Substitutions in a minibinder against a peptidase A2 domain-containing protein

The target is a peptidase A2 domain-containing protein from unclassified Elusimicrobiota.

Target sequence: MHFVRFRYQRRKSLILGIVLRPIVSIKVYSKNSVIIVDDVLADTGADITVLPRNLGELLVDDITKGKYVEIKGVVPSANLISYIHHFKIKLGEKIFPVPVAVADSDNVPPILGRCKALDLFNVKFNKGREVIFLGDNKEHNR

Starting binder sequence: MRFRVAYRGPEVTVFVNVIRIRRPDGDGEFLRLQFFLRYRDADGQLVREYFPRIVPADPETVRRAFREALRRGRAIARAIRRARRR

In silico complex, binder last:
Amino acid sequence: MHFVRFRYQRRKSLILGIVLRPIVSIKVYSKNSVIIVDDVLADTGADITVLPRNLGELLVDDITKGKYVEIKGVVPSANLISYIHHFKIKLGEKIFPVPVAVADSDNVPPILGRCKALDLFNVKFNKGREVIFLGDNKEHNR
Amino acid sequence: MRFRVAYRGPEVTVFVNVIRIRRPDGDGEFLRLQFFLRYRDADGQLVREYFPRIVPADPETVRRAFREALRRGRAIARAIRRARRR
């Protein structure tokens, strides 16, 4: 049973021109509002979910109150300074808490990583055309 | 960093932040256009929709990206107005 499905989206690649990417849409909840993030890369190579600083500043008053970390592999030339916060995220109909690295840079893409996010689902990257989140939160999560 | 207002209407405001990106292998530039829309939905919930685009820095392509963002904003504004007429 499909939980939710996203068609890959055409995006500019700085190296390859135009590529198809597994782009998903999520809602990120703050105390006072919701942010719909429509251009989130579902990235099995990312340990943790990442949001750019300017988006994080819409979610919390002080991003530096999060846990300081440095993340490798998100930017080509240096570690990415980030602050970990926990947000509720909605993907399809499921709402769940996710650790999110709010980057100390506006120049990063939003990324849905593995920890407490992709790893909650059976995820099928189907033929370079769609990404499918399979399963249910019920007794079949074994 | 602050988003700048690209369009302000009674139902929706469109914001943008523009970041210049140098190509790794060439002399051209790309722009990361970080758009977001701000509005209240039918239940009064404050909603922000974030959709970035990476485009070549040529004027026609950039104008097309801005038109897409404004089109999204106008569609949301129409939906809000329709909900109010009930």
């Amino acid at each position: 049973m499909h939980f939710v499905r996203f068609r890959y989206q055409r995006r500019k690649s700085l190296i390859l021109g135009i590529v198809l990417r597994p782009i998903v849409s999520i809602k990120v909840y703050s105390k006072n509002s919701v942010i719909i993030v429509d251009d989130v890369l579902a990235d099995t190579g990312a340990d943790i979910t990442v949001l750019p600083r300017n988006l994080g500043e819409l979610l919390v008053d002080d991003i530096t109150k999060g846990k300081y970390v440095e993340i490798k592999g998100v930017v080509p030339s240096a570690n990415l300074i980030s602050y970990i916060h926990h947000f509720k995220i909605k993907l399809g109909e499921k709402i769940f808490p996710v650790p999110v690295a709010v980057a100390d840079s506006d120049n990063v893409p939003p990324i849905l990583g593995r920890c407490k996010a992709l790893d909650l689902f059976n995820v099928k990257f189907n033929k370079g055309r769609e990404v499918i989140f399979l399963g249910d939160n019920k007794e079949h999560n074994r | 960093m602050r988003f700048r207002v690209a369009y302000r209407g009674p139902e929706v405001t469109v914001f943008v932040n523009v970041i210049r990106i140098r190509r790794p292998d060439g002399d051209g530039e790309f722009l990361r256009l970080q758009f977001f829309l701000r509005y209240r939905d039918a239940d009064g919930q404050l909603v922000r929709e974030y959709f970035p685009r990476i485009v070549p820095a040529d004027p026609e392509t950039v104008r097309r990206a801005f038109r897409e963002a404004l089109r999204r904003g106008r569609a949301i504004a129409r939906a809000i107005r329709r909900a109010r007429r009930r």

All structures and effects on binding described here are computed rather than measured, and may be mistaken.

1. Y50H and R72Y are made in the starting design, which serves as the initial template. Binder Tyr50 pairs its backbone with target Ile36 and Asp38 and rests against Leu55 and Pro110, while binder Arg72, on the helix, forms a salt bridge with Asp38. The mutant ranks far worse and cannot be placed reliably on the target. Lost ring packing, the lost charge pair or both could be responsible.

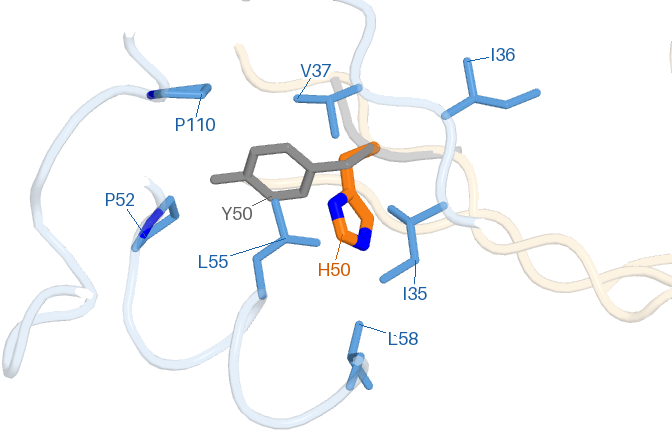
Y50H laid onto the template's pose, with the old side chain gray, the new one orange and target residues including Leu55 and Pro110 blue. The close-ups each come from a single predicted structure, whose polar contacts are dashed; some don't hold up in repeat predictions, and the text doesn't count them.

2. I21Q and F51H alter marginal contacts: binder Ile21, in strand 2, grazes target Leu14 and Asn107, and binder Phe51, in strand 4, grazes Asp38. The ranking hardly moves, and the template stays. Gln21 hydrogen-bonds to Asn107 and His51 to Asp38, but the binder loses its Arg72 salt bridge and the packing of Gln45 on target Val34, which may cancel the gains.

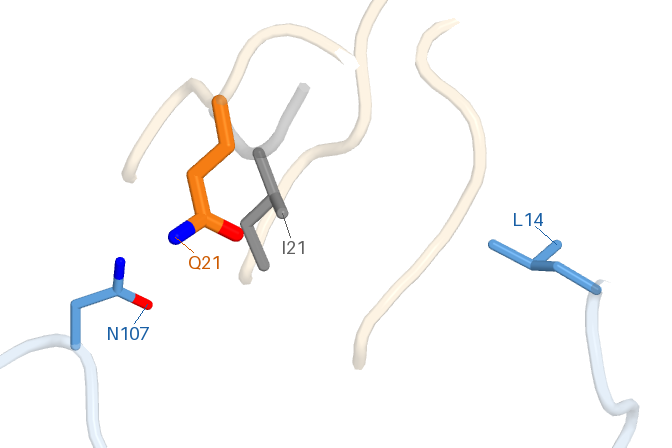
I21Q beside target Leu14 and Asn107.

3. P24E replaces a binder loop proline that lies against target Leu14. The modelled interaction gets much weaker, with no dependable bound arrangement. A charge may be unwelcome beside leucine, or the loop may need the rigidity of proline.

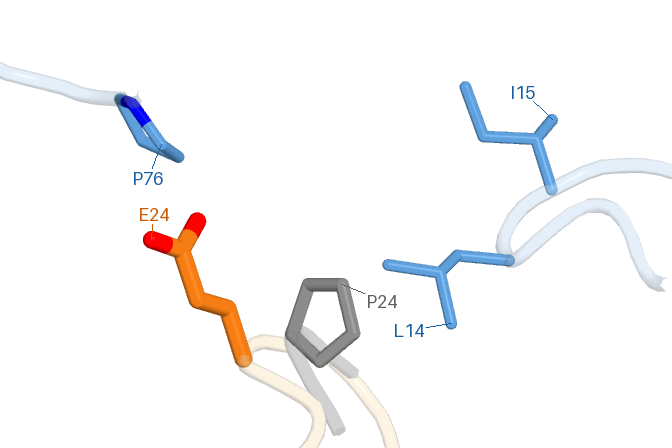
P24E with target Leu14, Ile15 and Pro76.

4. N17Y changes a strand 2 asparagine that only brushes target Asn54 and Asp106. This mutant underperforms severely in silico, and its position on the target is uncertain. The slight original contacts do not explain so large an effect, although a bulky ring may not fit this polar spot.

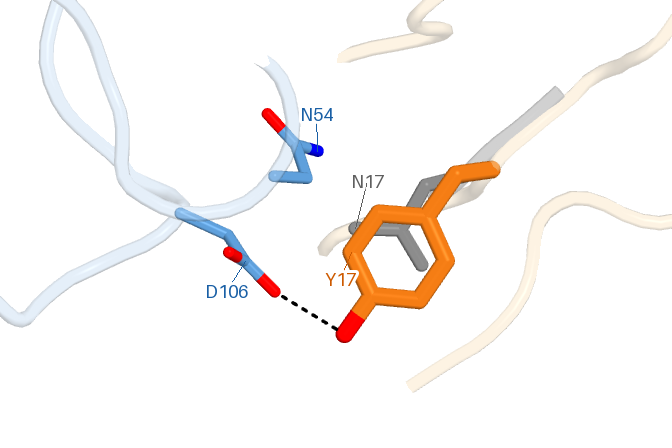
N17Y near target Asn54 and Asp106.

5. I21V shortens binder Ile21, which lightly touches target Leu14 and Asn107. The mutant ranks level with the template and is not kept. Val21 makes the same faint contacts, suggesting a tolerant position. Added packing of binder Phe30 on target Lys12, and of binder Tyr50 on target Val37, brings no evident benefit.

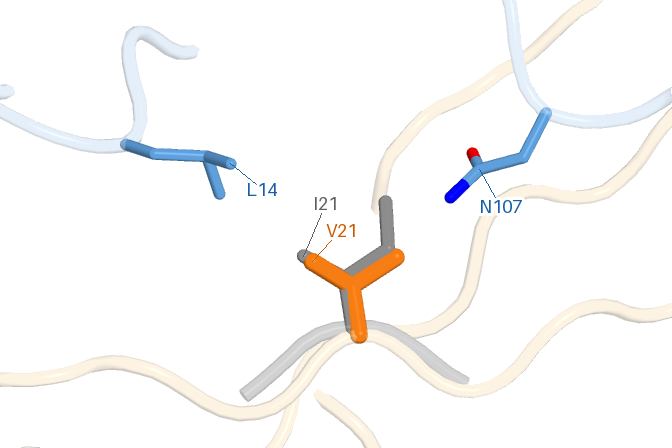
I21V beside target Leu14 and Asn107.

6. R32L is combined with L46I. Binder Arg32, in strand 3, lies against target Asn107 and hydrogen-bonds to it; binder Leu46, in strand 4, touches target Ser33 and pairs its backbone with Val34. The result ranks far worse, and no reliable complex emerges. Leucine cannot supply the arginine's hydrogen bond, a plausible cause, but the substitutions are not tested separately.

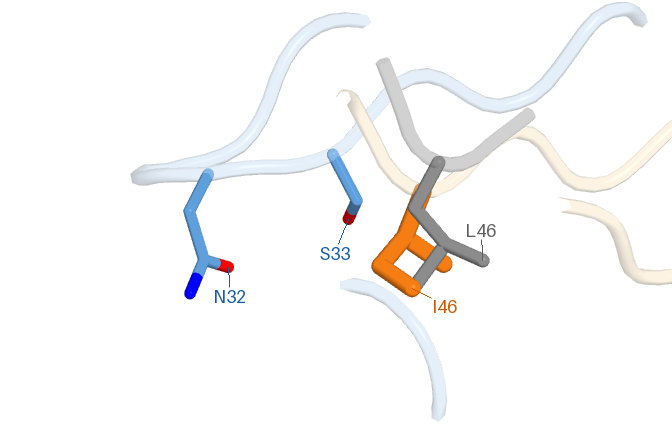
L46I with target Asn32 and Ser33.

7. Q34L replaces a strand 3 glutamine that hydrogen-bonds to target Asn54 and to the backbone of Asp106. The modelled interaction gets weaker, and the binder's placement becomes doubtful. Leucine is of similar size but nonpolar, so the missing amide probably accounts for the decline.

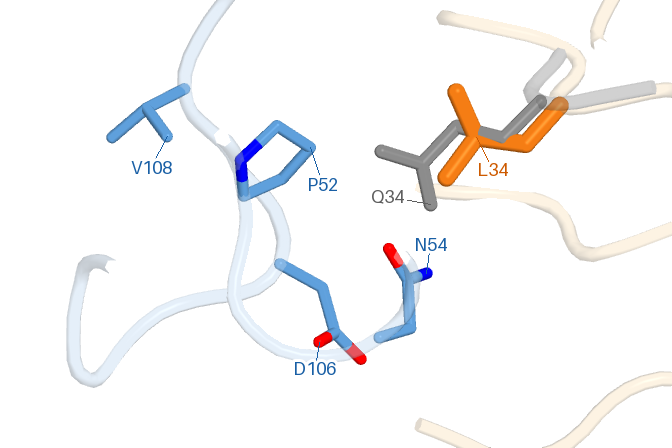
Q34L laid onto the template's pose, near target Asn54, Asp106 and Val108.

8. F36H changes the strand 3 phenylalanine that sits against Leu58 in a target helix. The mutant ranks better and becomes the template. His36 scarcely reaches Leu58, binder Arg32 loses its packing on target Asn107, and binder Arg48 loses its hydrogen bond to target Ser33. These contacts do not explain the gain; a smaller, more polar ring may simply suit the site.

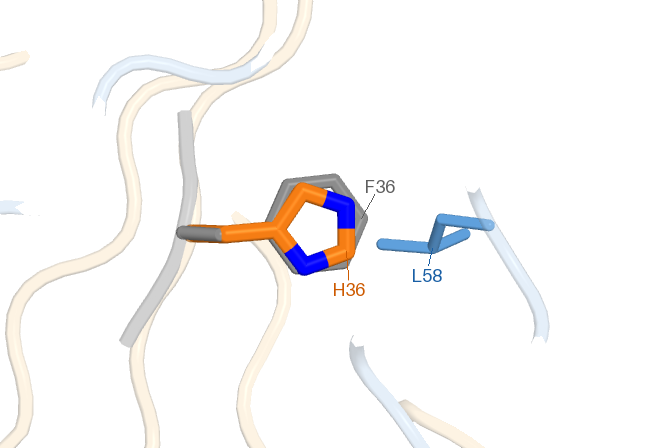
F36H beside target Leu58.

9. F30G and R32Q both fall in strand 3, where binder Phe30 covers target Lys12 and Leu14 and binder Arg32 hydrogen-bonds to Asn107. The pair underperforms in silico. Gly30 makes no lasting contact, Gln32 only skims target Asp106 and Asn107, and binder Tyr50 loses its contact with target Pro110. The shorter residues seem unable to hold these target loops, though their separate costs are unknown.

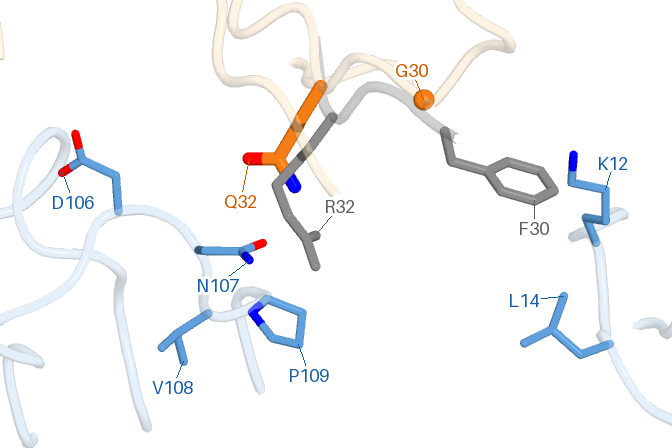
R32Q and F30G with target Lys12, Leu14, Asp106 and Asn107.

10. E49D and F51M modify strand 4. Binder Glu49 leans on target Ile36 close to the like-charged Asp38, which binder Phe51 just touches. The mutant ranks far worse. Asp49 gives up the Ile36 packing but remains near Asp38, and Met51 stays marginal. Retaining repulsion without packing is a likely cost, although Met51 may contribute, and a new salt bridge from binder Arg2 to target Asp106 does not compensate.

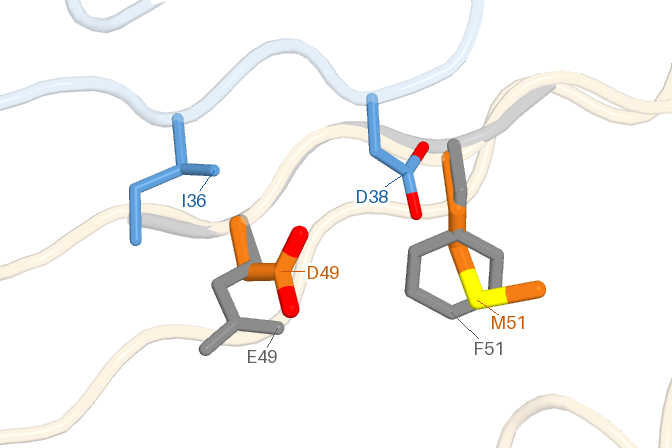
E49D and F51M beside target Ile36 and Asp38.

11. P52E and R86Q replace a strand 4 proline resting on target Asp39 and a terminal arginine with no persistent target contact. The modelled interaction gets stronger, and both substitutions are carried forward. Despite their like charges, Glu52 makes a backbone hydrogen bond to Asp39, while binder Arg53 and Arg2 gain salt bridges to target Asp39 and Asp106, respectively. Replacing proline frees a backbone NH, which could explain the gain, but an effect of R86Q is not excluded.

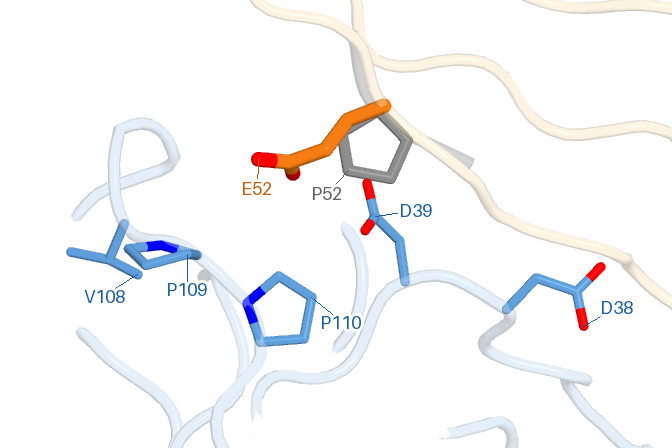
P52E with target Asp38, Asp39, Pro109 and Pro110.

12. R48F and Y50F change residues whose backbones pair with the target strand. Binder Arg48 also contacts target Ile35 and Leu58, and binder Tyr50 contacts Val37, Leu55 and Pro110. Performance in silico is essentially unchanged, so the template stands. Both phenylalanines preserve the pairing and most of the packing, with target Ser33 gained and Val37 lost. Neither the arginine's charge nor the tyrosine's hydroxyl appears essential.

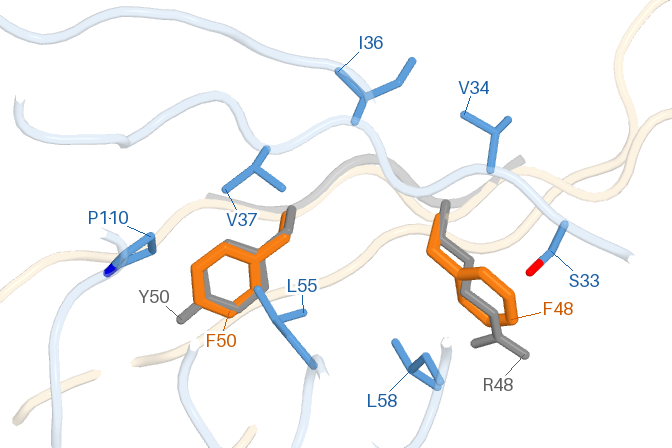
Y50F and R48F among target Ser33, Val37, Leu55, Leu58 and Pro110.

13. Y50M exchanges the binder ring lying on target Val37, Leu55 and Pro110 for a flexible chain. The mutant ranks far worse and has no trustworthy docked position. Since phenylalanine is tolerated here and the histidine-containing mutant is not, this patch probably needs a large, nonpolar aromatic ring.

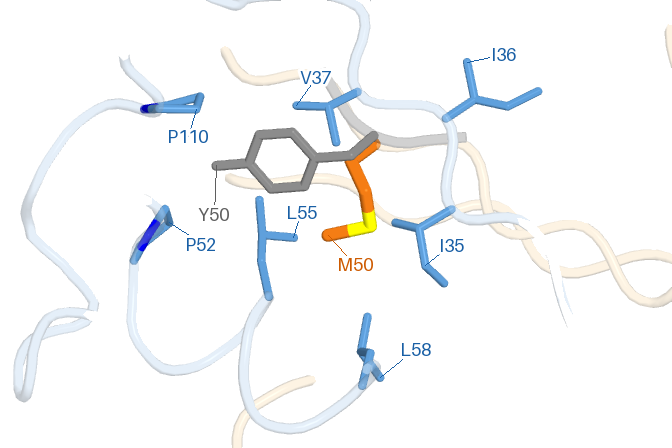
Y50M with target Val37, Leu55 and Pro110.

14. E49L replaces the binder glutamate that lies on target Ile36 near Asp38. It outperforms the template in silico and is adopted. Leu49 keeps the Ile36 contact without placing a negative charge beside Asp38. Relief of repulsion is the likely reason, consistent with the poor showing of the Asp49 mutant, which keeps the charge and loses the packing.

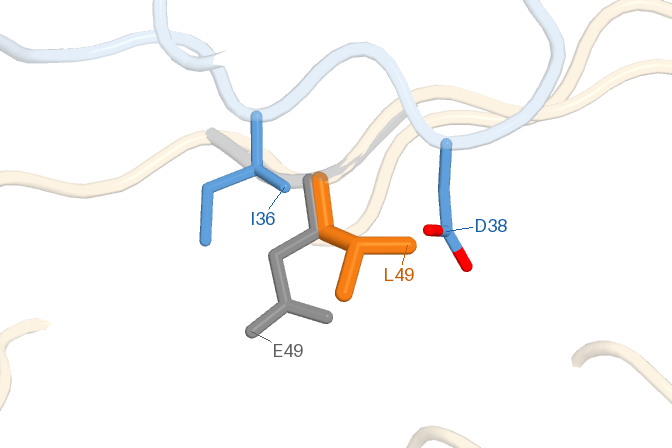
E49L beside target Ile36 and Asp38.

15. V47T introduces a hydroxyl where binder Val47, in strand 4, meets target Val34 and Ile36. The modelled interaction is about as strong as before, and valine is retained. Thr47 still touches Ile36 but not Val34. Its similar branched shape, well suited to strands, probably makes it an adequate substitute.

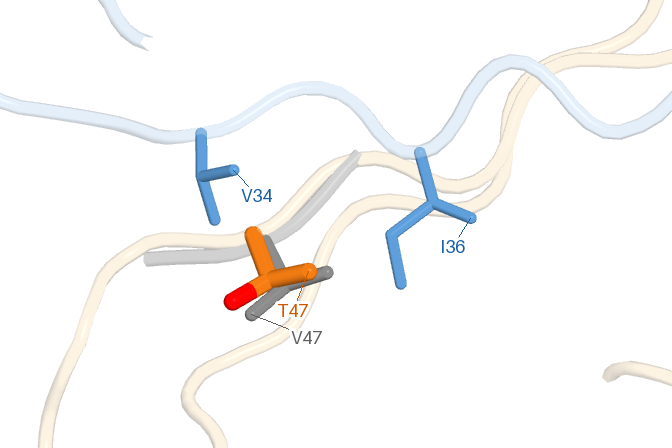
V47T with target Val34 and Ile36.

16. Q34R is paired with L46F. Binder Gln34 hydrogen-bonds to target Asn54 and the Asp106 backbone, while binder Leu46 touches target Ser33 and pairs with Val34. The mutant underperforms heavily in silico, leaving the binding mode unresolved. Together with Q34L, this suggests that position 34 prefers the length and amide of glutamine, although Phe46 could share the blame.

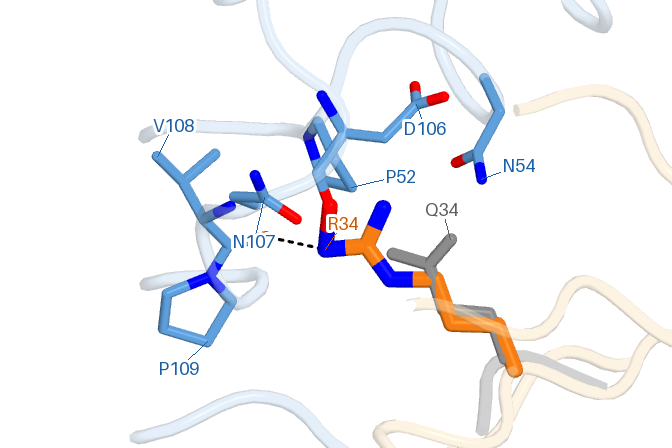
Q34R near target Asn54, Asp106 and Asn107.

17. P24T and E52R replace the binder loop proline, now without a stable target contact, and the glutamate whose backbone bonds to target Asp39. The modelled interaction becomes far weaker. Thr24 stays out of steady contact, while Arg52 forms a salt bridge with Asp39 and reaches target Pro109 and Pro110. However, the backbone hydrogen bond disappears, as do the binder's Arg53 salt bridge and its Tyr50 and Pro56 contacts with target Pro110 and Lys12. Arg52 may displace more useful interactions, or the loss of Pro24 may again be costly.

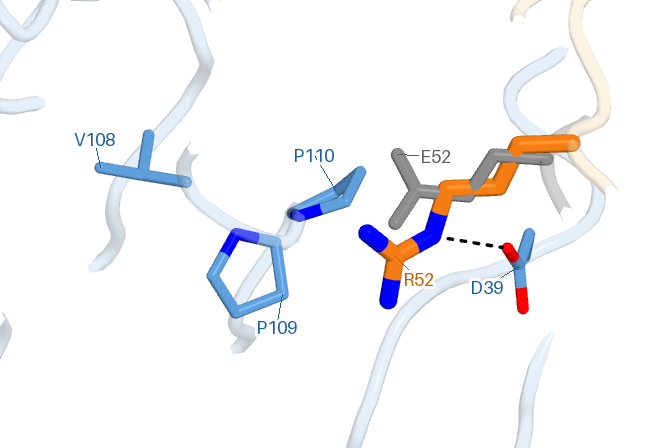
E52R with target Asp39, Val108, Pro109 and Pro110.

18. Q45G and R48W both lie in strand 4. Binder Gln45 hydrogen-bonds to the backbone of target Asn32 and touches Val34; binder Arg48 pairs with the target strand and lies against Ile35 and Leu58. The mutant ranks about the same and is set aside. Gly45 loses its contacts, Trp48 reproduces those of arginine, and binder Asn17 and His36 gain others. Either the Gln45 contacts matter little or the gains offset them.

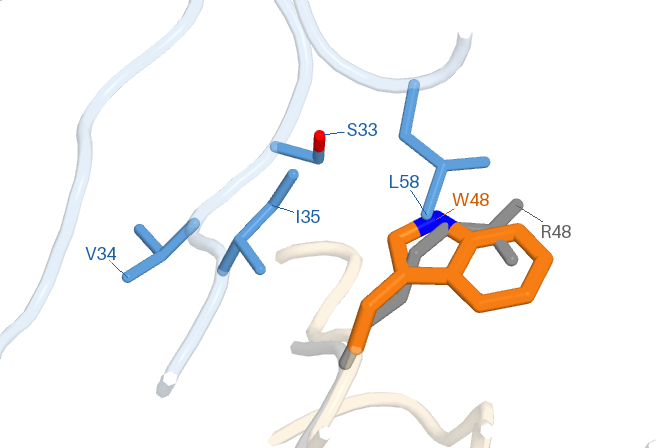
R48W beside target Ser33, Val34, Ile35 and Leu58.

19. L46P and R48V replace binder Leu46, which touches target Ser33, and binder Arg48, which touches Ile35 and Leu58; both pair with the target strand. The mutant ranks better and becomes the template. The pairing survives, presumably because Pro46 bonds through its carbonyl. Pro46 still meets Ser33, and Val48 keeps Leu58 but not Ile35. Binder His36 gains a hydrogen bond to target Asn54, and binder Arg2 a salt bridge to target Glu57. Rigid proline and strand-favoring valine may steady the binding conformation, but neither can be credited alone.

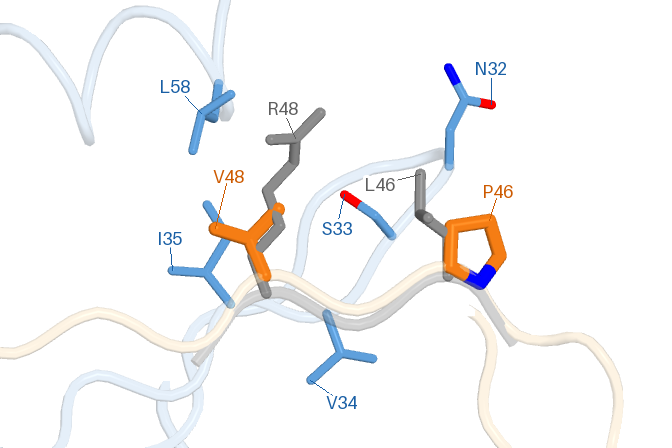
R48V and L46P with target Ser33, Val34, Ile35 and Leu58.

The best design overall is mutant 19, which carries F36H, L46P, R48V, E49L, P52E and R86Q. It ranks far better than the starting design, and its interface is predicted with confidence.

Final binder sequence: MRFRVAYRGPEVTVFVNVIRIRRPDGDGEFLRLQFHLRYRDADGQPVVLYFERIVPADPETVRRAFREALRRGRAIARAIRRARRQ

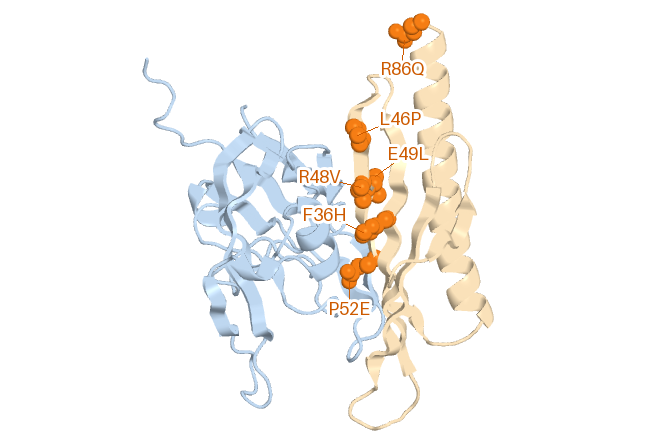
The final complex, with the target pale blue, the binder pale orange and side chains that differ from the start as orange spheres.

The predictions favor a binder whose strand 4 extends the target's sheet, with positions 46, 48 and 50 pairing with the backbone of target Val34, Ile36 and Asp38. Position 50 needs tyrosine or phenylalanine against target Leu55 and Pro110. Position 49 does best with an uncharged side chain that reaches Ile36, such as leucine, and position 47 accepts valine or threonine. Position 48 tolerates varied side chains while the pairing holds, with valine alongside Pro46 ranking best. Near target Asp39, the favored arrangement is a backbone hydrogen bond from binder position 52 and a salt bridge from binder Arg53.

On binder strand 3, the predictions favor Phe30 against target Lys12 and Leu14, and the polar Arg32, Gln34 and His36 facing target Asn107, Asp106 and Asn54. In the binder they disfavor methionine at 50, an acid at 49, leucine at 34, tyrosine at 17 and glutamate in place of Pro24. On the less certain evidence of paired substitutions, they also disfavor histidine at 50, arginine at 34 or 52, and shorter side chains at 30 and 32.